# Minibinder mutations against a Pseudoalteromonas lecithin retinol acyltransferase family protein

The target was a lecithin retinol acyltransferase family protein from an unclassified Pseudoalteromonas.

Target sequence: MIGLIHQLDKFERKCVKPVIGSVVYCDLFSNLASHSGIYIGSNQIVHLNGKGQVEMVSPERFTAGTTASTIHVSCCGEKPVGSNIASNRAKKKLNTSRKYNLLFDNCHQFVAGCLTGDFDGNANNFLWILEMTMEEQINFNNWRPWRF

Starting binder: MEDLIIKLKEFNYVLSYYFETLSLKERIEIYEEILETVQELIAEAEELKSNGEATEEDKRILKNAKIINERLKKHIKRKKKQQ

Backbone model:
């Protein structure tokens, strides 16, 4: 069933640009890991990097060292969505540190904290758990590519 | 348990790529499949723990999986009320 759904989606999705507070992600190692952040405007993304530091980067830096050429943007239909409050929380966390565990994609925990205000909260270790948080906190129902 | 973790990550592709084309009913079915996979992971981790074979990472996985299980049940229940 799931494999058949993958085969049927052969068409490239329409591209969007993120808005302030959009959640963004890229793939790191095929189906093993993903990496997420918060778009804060001015072509800048705040994320927890692999060294455990919260930093502000360009989209090029966000995908650096990966095979990704595309960033995925939180959307409702064809319209990008985001949270201004999440953007503000992300900016307030700049230059702080957190432990990073590559096996559990701890960057999603940081993004969920920006959305909810609870940075020490529940197990947000998979992208689909972050998506449940996004459904609850913003008007999210799909991802669309950003060709930055 | 590694195979189950990989299977859980693969659901990102189904949900991320097909989210707007899936009906509410189809999305609930996917979340129920995820829940079954989480429950399999819990069962495997608990068996290792009961046999004295669980590593510290296995115990951490078990703790997180139990939290995910309860959150996922609530999410599915909420989605079913939207039908």
């Amino acid at each position: 069933m799931i494999g058949l759904i993958h085969q049927l989606d052969k068409f490239e999705r329409k591209c969007v640009k993120p808005v302030i507070g959009s959640v963004v992600y890229c793939d790191l190692f095929s189906n093993l890991a993903s990496h997420s952040g918060i778009y804060i405007g001015s072509n800048q993304i705040v994320h927890l990097n692999g060294k455990g530091q919260v930093e502000m980067v360009s989209p090029e830096r966000f995908t650096a060292g990966t095979t990704a050429s595309t960033i995925h943007v939180s959307c409702c239909g064809e319209k990008p969505v985001g949270s201004n409050i999440a953007s503000n929380r992300a900016k307030k966390k700049l230059n702080t540190s957190r432990k990073y565990n590559l096996l559990f994609d701890n960057c999603h925990q940081f993004v969920a904290g920006c959305l909810t205000g609870d940075f020490d909260g529940n197990a947000n270790n998979f992208l689909w758990i972050l998506e449940m948080t996004m459904e609850e906190q913003i008007n999210f129902n799909n991802w669309r590519p950003w060709r930055f | 348990m590694e195979d189950l973790i990989i299977k859980l990550k693969e659901f990102n592709y189904v949900l991320s790529y097909y989210f707007e084309t899936l009906s509410l009913k189809e999305r609930i079915e996917i979340y129920e499949e995820i829940l079954e996979t989480v429950q399999e992971l819990i069962a495997e981790a608990e068996e290792l723990k009961s046999n004295g074979e669980a590593t510290e990472e296995d115990k951490r996985i078990l703790k997180n999986a139990k939290i995910i299980n309860e959150r996922l049940k609530k999410h599915i229940k909420r989605k079913k009320k939207q039908q």

All structures and binding outcomes here were computed, and none was checked by experiment.

## Helix 1 and the target's acidic patch

Round 1 combined L15K and E20T in binder helix 1 with R71N in helix 3, and was predicted to bind worse than the starting design. L15 had packed on target W128, whereas lysine paired with target E135. The binder lost salt bridges from E20 to target R144 and from R71 to target E136, and its pose shifted. Any of these losses could have mattered.

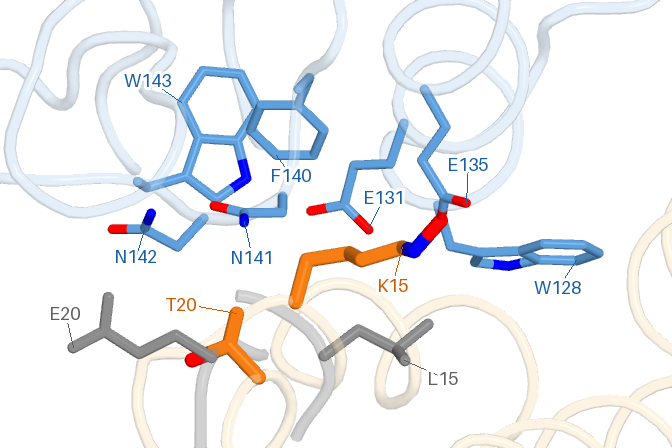
L15K and E20T near target W128, E135 and N142, with old side chains gray, new ones orange and target residues blue. Here and below, any dashes link polar atoms that lie close in one sampled model; some don't hold up in repeat predictions, and the text doesn't count them.

In round 2, Y13N in helix 1 left predicted binding about the same. Tyrosine had packed on target N31 and hydrogen-bonded to its backbone. Asparagine only grazed it, suggesting that this contact was dispensable.

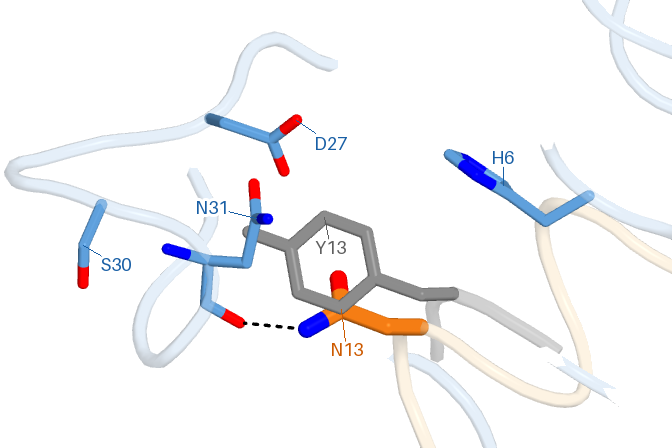
Y13N beside target S30 and N31.

Round 3 tried K9A in helix 1, which the calculation favored. Both residues packed on target F126, while binder R60 and N64 gained contact with target F104. Alanine suits helices, and its smaller size may have let the binder settle closer. This variant became the parent, the running best for later comparisons.

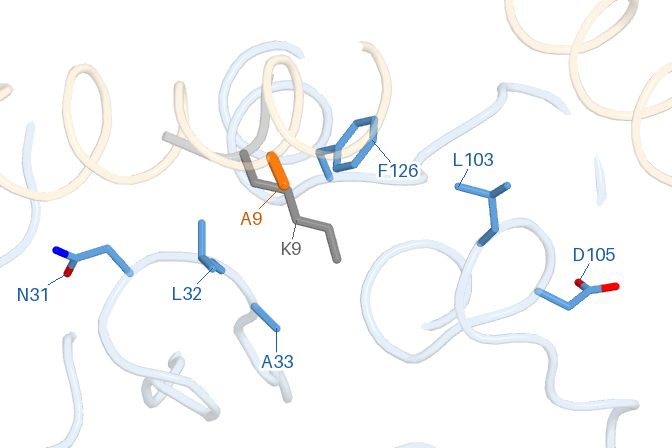
K9A near target L32, L103 and F126.

## The helical bundle and the surface around W128

I30M, in helix 2, had no clear predicted effect in round 4 and was not kept. Isoleucine had packed on target M1, while methionine found no steady partner. Helix 1 gained contacts, but binder R27 lost its salt bridge to target E135.

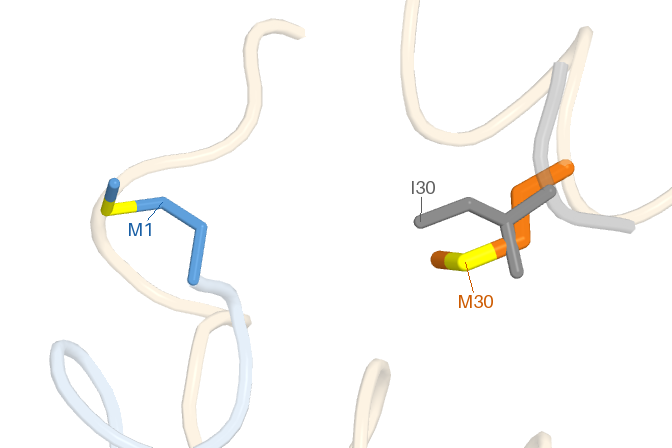
I30M near target M1.

Round 5 brought A9G, E10A and S16P in helix 1 together with R71D, and the predicted effect was negative. Glycine nearly lost target F126, alanine lost a faint contact with target L32, and proline removed a hydrogen bond to target E131. D71 kept none of arginine's contacts with target N124, M132, T133 and E136. Helix destabilization by glycine and proline, or repulsion from that acidic surface, could explain the result.

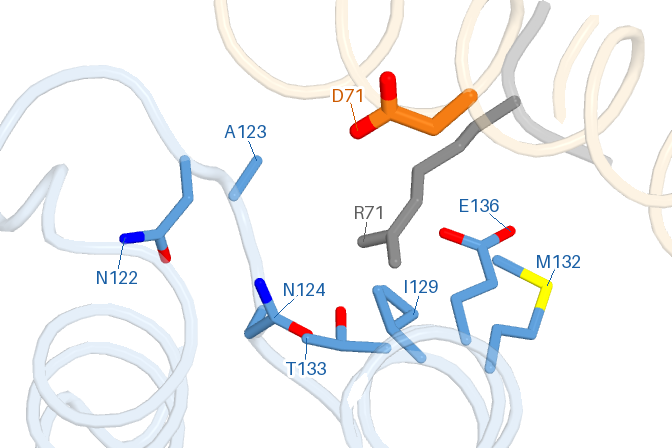
R71D facing target N124, M132, T133 and E136.

With E10M and F11L in helix 1 and I68S in helix 3, round 6 was far less likely to bind, by the model. No reliable pose emerged. In the parent, binder E10 and F11 had only brushed the target, while I68 had packed on target A123, W128 and I129. A small polar serine in that hydrophobic patch was the likeliest cause, though it was not tested alone.

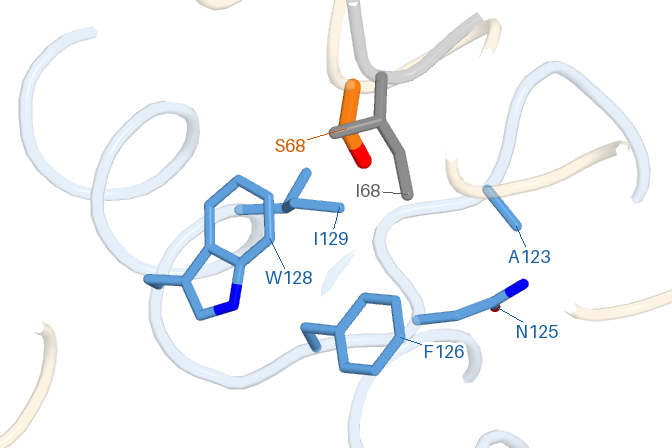
I68S at target A123, W128 and I129.

## Helix 1 from L32 to N142

Round 7 made Y13I, and predicted binding hardly moved. Packing on target I5 and N31 gave way to packing on target L32, again suggesting a tolerant position. The parent stayed.

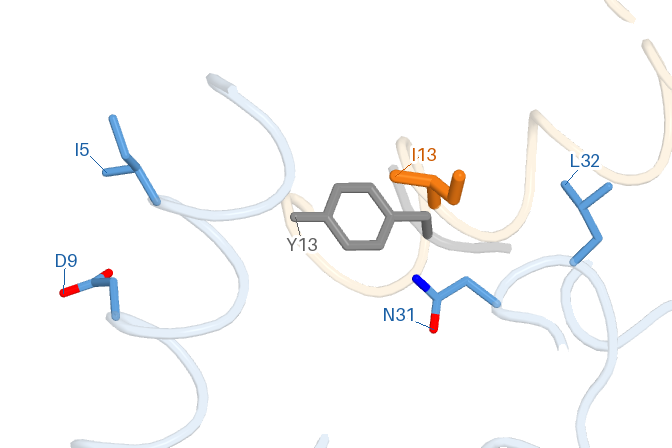
Y13I among target I5, N31 and L32.

In round 8, N12L, Y13Q and Y18A, all in helix 1, were predicted to impair binding severely. The model could not place this binder with confidence. Binder N12 had hydrogen-bonded to the backbone of target L127 and W128, which a leucine side chain cannot do. Y18 had packed on target I5, L8 and D9 and hydrogen-bonded to D9, beyond alanine's reach. Given the tolerance at position 13, these two losses were the stronger suspects.

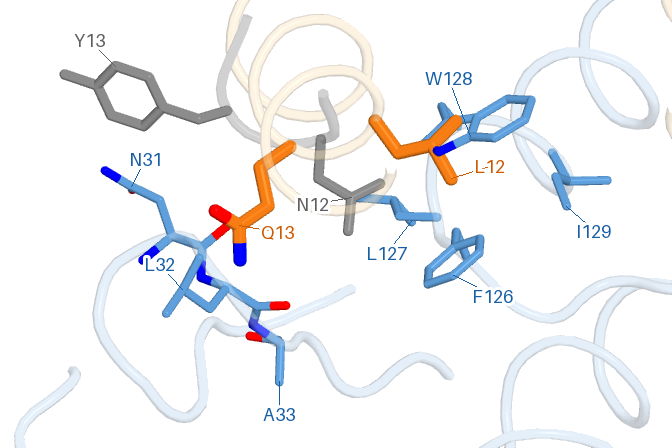
Y13Q and N12L laid onto the parent's pose, near target N31, L127 and W128.

The calculation was indifferent to F19Y, the helix 1 mutation of round 9. Tyrosine kept phenylalanine's packing on target F140, N141 and N142 and added a hydrogen bond to target E135, while binder R27 lost its bridge to that glutamate.

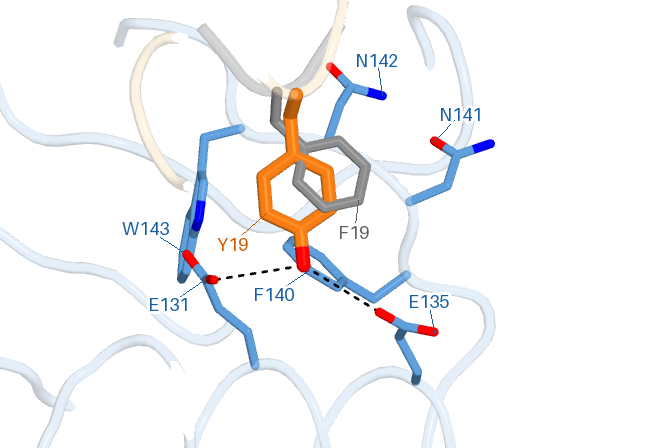
F19Y beside target E135, F140, N141 and N142.

Round 10 tried F19N, also with little predicted change. Asparagine retained only the packing on target N142, so an aromatic ring seemed unnecessary here. Neither replacement was kept.

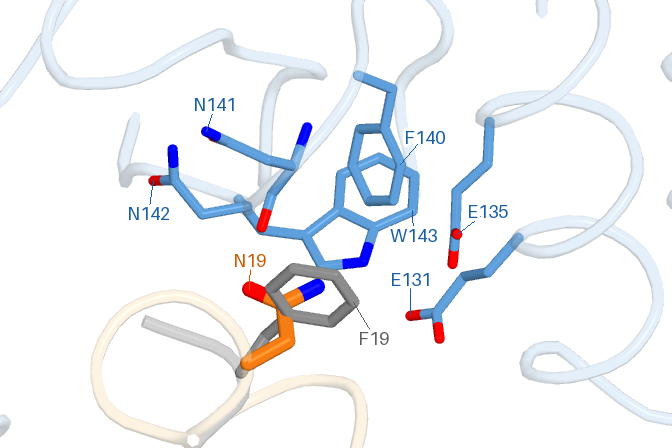
F19N near target F140, N141 and N142.

## The flanks at F104 and D27

R60Q, in helix 3, was predicted to bind about as well as the parent in round 11 and was set aside. Glutamine packed on target F104 as arginine had, suggesting that this contact needed no charge.

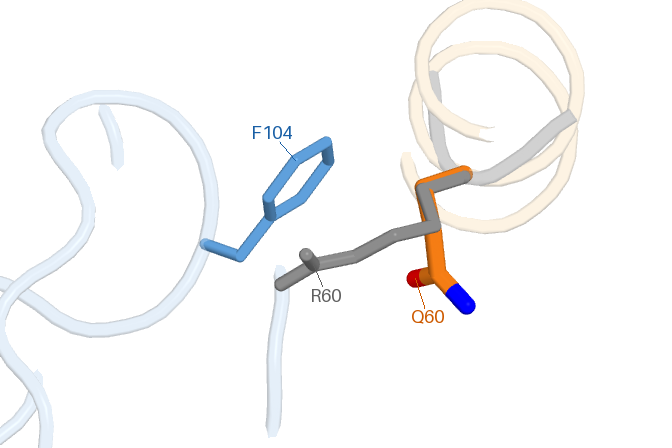
R60Q against target F104.

Y17R, in helix 1, was predicted to bind better in round 12. Tyrosine had made only glancing contact with target D9, whereas arginine formed a salt bridge with target D27. That pairing apparently outweighed the like charge of nearby target K10, and the mutation was carried forward.

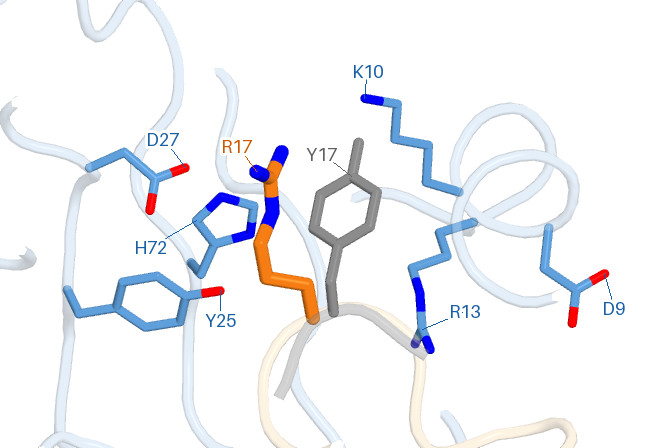
Y17R among target D9, K10 and D27.

## Helix 1 along L127 and E131

Round 13 tested N12S, whose predicted effect was neutral, so the parent stayed. Serine gave up packing on target L127 but preserved the hydrogen bonds to the backbone of target L127 and W128. Those bonds therefore looked more important than side-chain size.

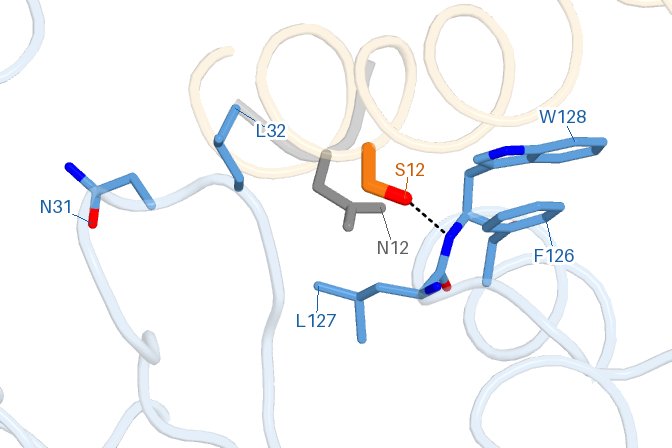
N12S beside target L127 and W128.

Round 14 joined N12S with S16A and F19R, and the model rated it more likely to bind. S12 kept the backbone bonds, and A16 traded a hydrogen bond to target E131 for packing on target Y25. R19 packed on target F140, N141 and N142 and formed salt bridges with target E131 and E135. Arginine suited this acidic patch, although its contribution was not isolated. All three mutations entered the parent.

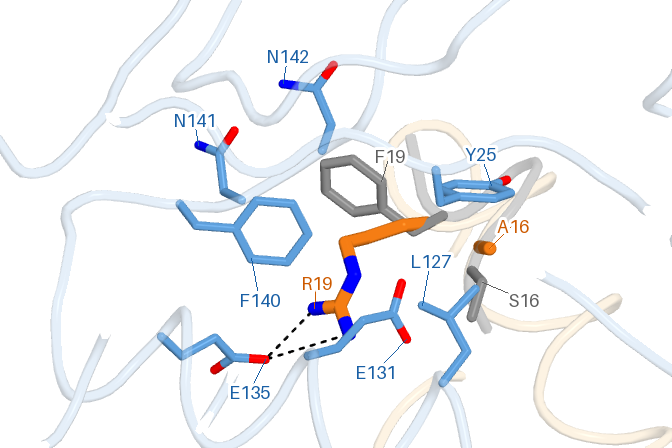
F19R and S16A near target Y25, E131, E135 and F140.

## The rim and the neighboring helices

In round 15, V14L in helix 1, L22F in the following loop and K63E in helix 3 made no real difference to predicted binding. Valine had grazed target I2, while leucine packed on target M1 and I5. Neither F22 nor E63 held a target contact. The set was dropped.

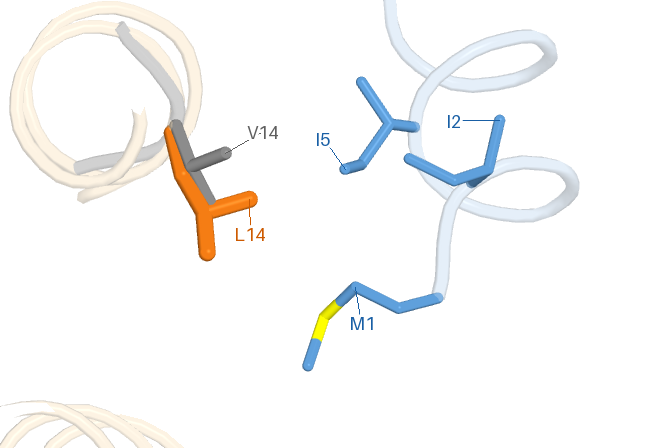
V14L near target M1, I2 and I5.

Round 16 combined T21E in helix 1 with E57I, K63E and N64D in helix 3, and was predicted to improve binding. E21 formed a salt bridge with target R13, where threonine had lacked a partner. I57 offered target F104 a more hydrophobic neighbor than glutamate, and E63 stayed out of contact. Position 64 moved from target F104 and N122 to pack on A123 and hydrogen-bond to N125. All four were kept, with no way to divide the credit.

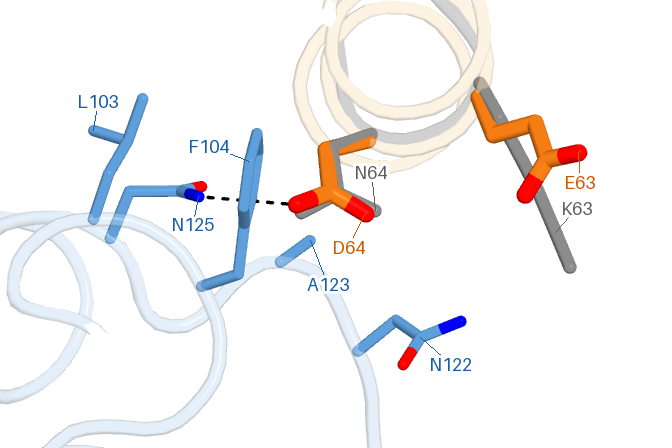
N64D and K63E near target F104, N122, A123 and N125.

Round 17 tried I34V in helix 2, and the calculation showed no preference. The shorter valine still packed on target W128, and the parent was retained.

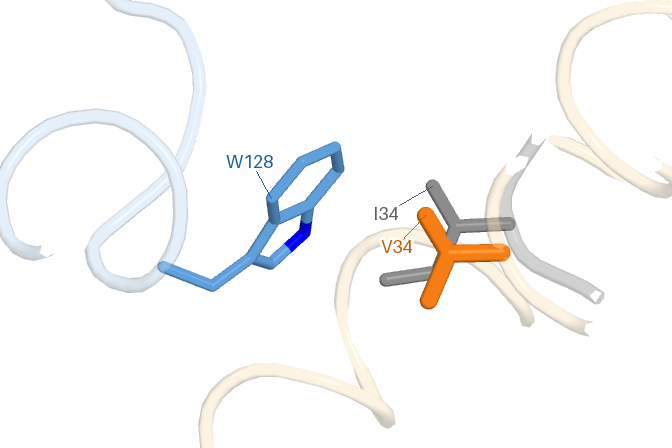
I34V against target W128.

## What the predictions favor against this target

The best design came from round 16 and carried K9A, N12S, S16A, Y17R, F19R, T21E, E57I, K63E and N64D. It had a confidently modelled interface and was predicted to bind far better than the start.

Final binder: MEDLIIKLAEFSYVLARYREELSLKERIEIYEEILETVQELIAEAEELKSNGEATEIDKRILEDAKIINERLKKHIKRKKKQQ

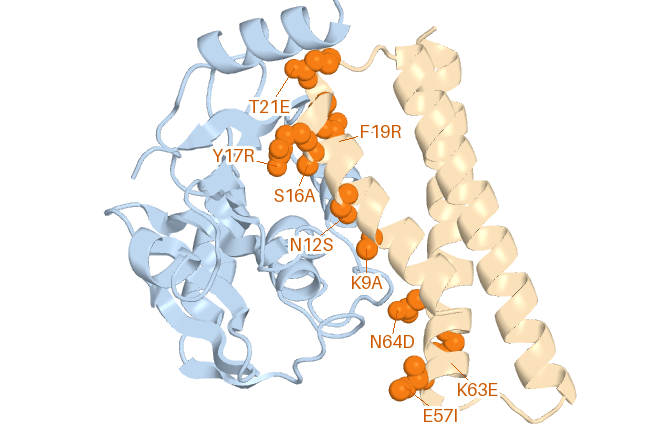
The final complex, with the target pale blue, the binder pale orange and side chains that differ from the start as orange spheres.

The predictions favored a hydrophobic center, with binder L8, L15, I34, I68 and L72 gathered around target F126, W128 and M132. Beside it, alanine suited binder position 9, and asparagine or serine at 12 could hydrogen-bond to the target backbone.

Around that center, the favored designs matched charges. Binder R19, R71 and K79 met target E131, E135 and E136, while binder E20 and E21 met target R144 and R13. Arginine was also favored at 17, although its bridge to target D27 was not a steady contact in the final model. Binder positions 13, 30 and 60 tolerated the substitutions tried.

The calculation disfavored variants that put a polar residue at binder position 15 or 68, removed R71, placed glycine and proline in helix 1, or stripped the hydrogen-bonding groups from 12 and 18. Each came with other mutations, so these warnings remain inferences.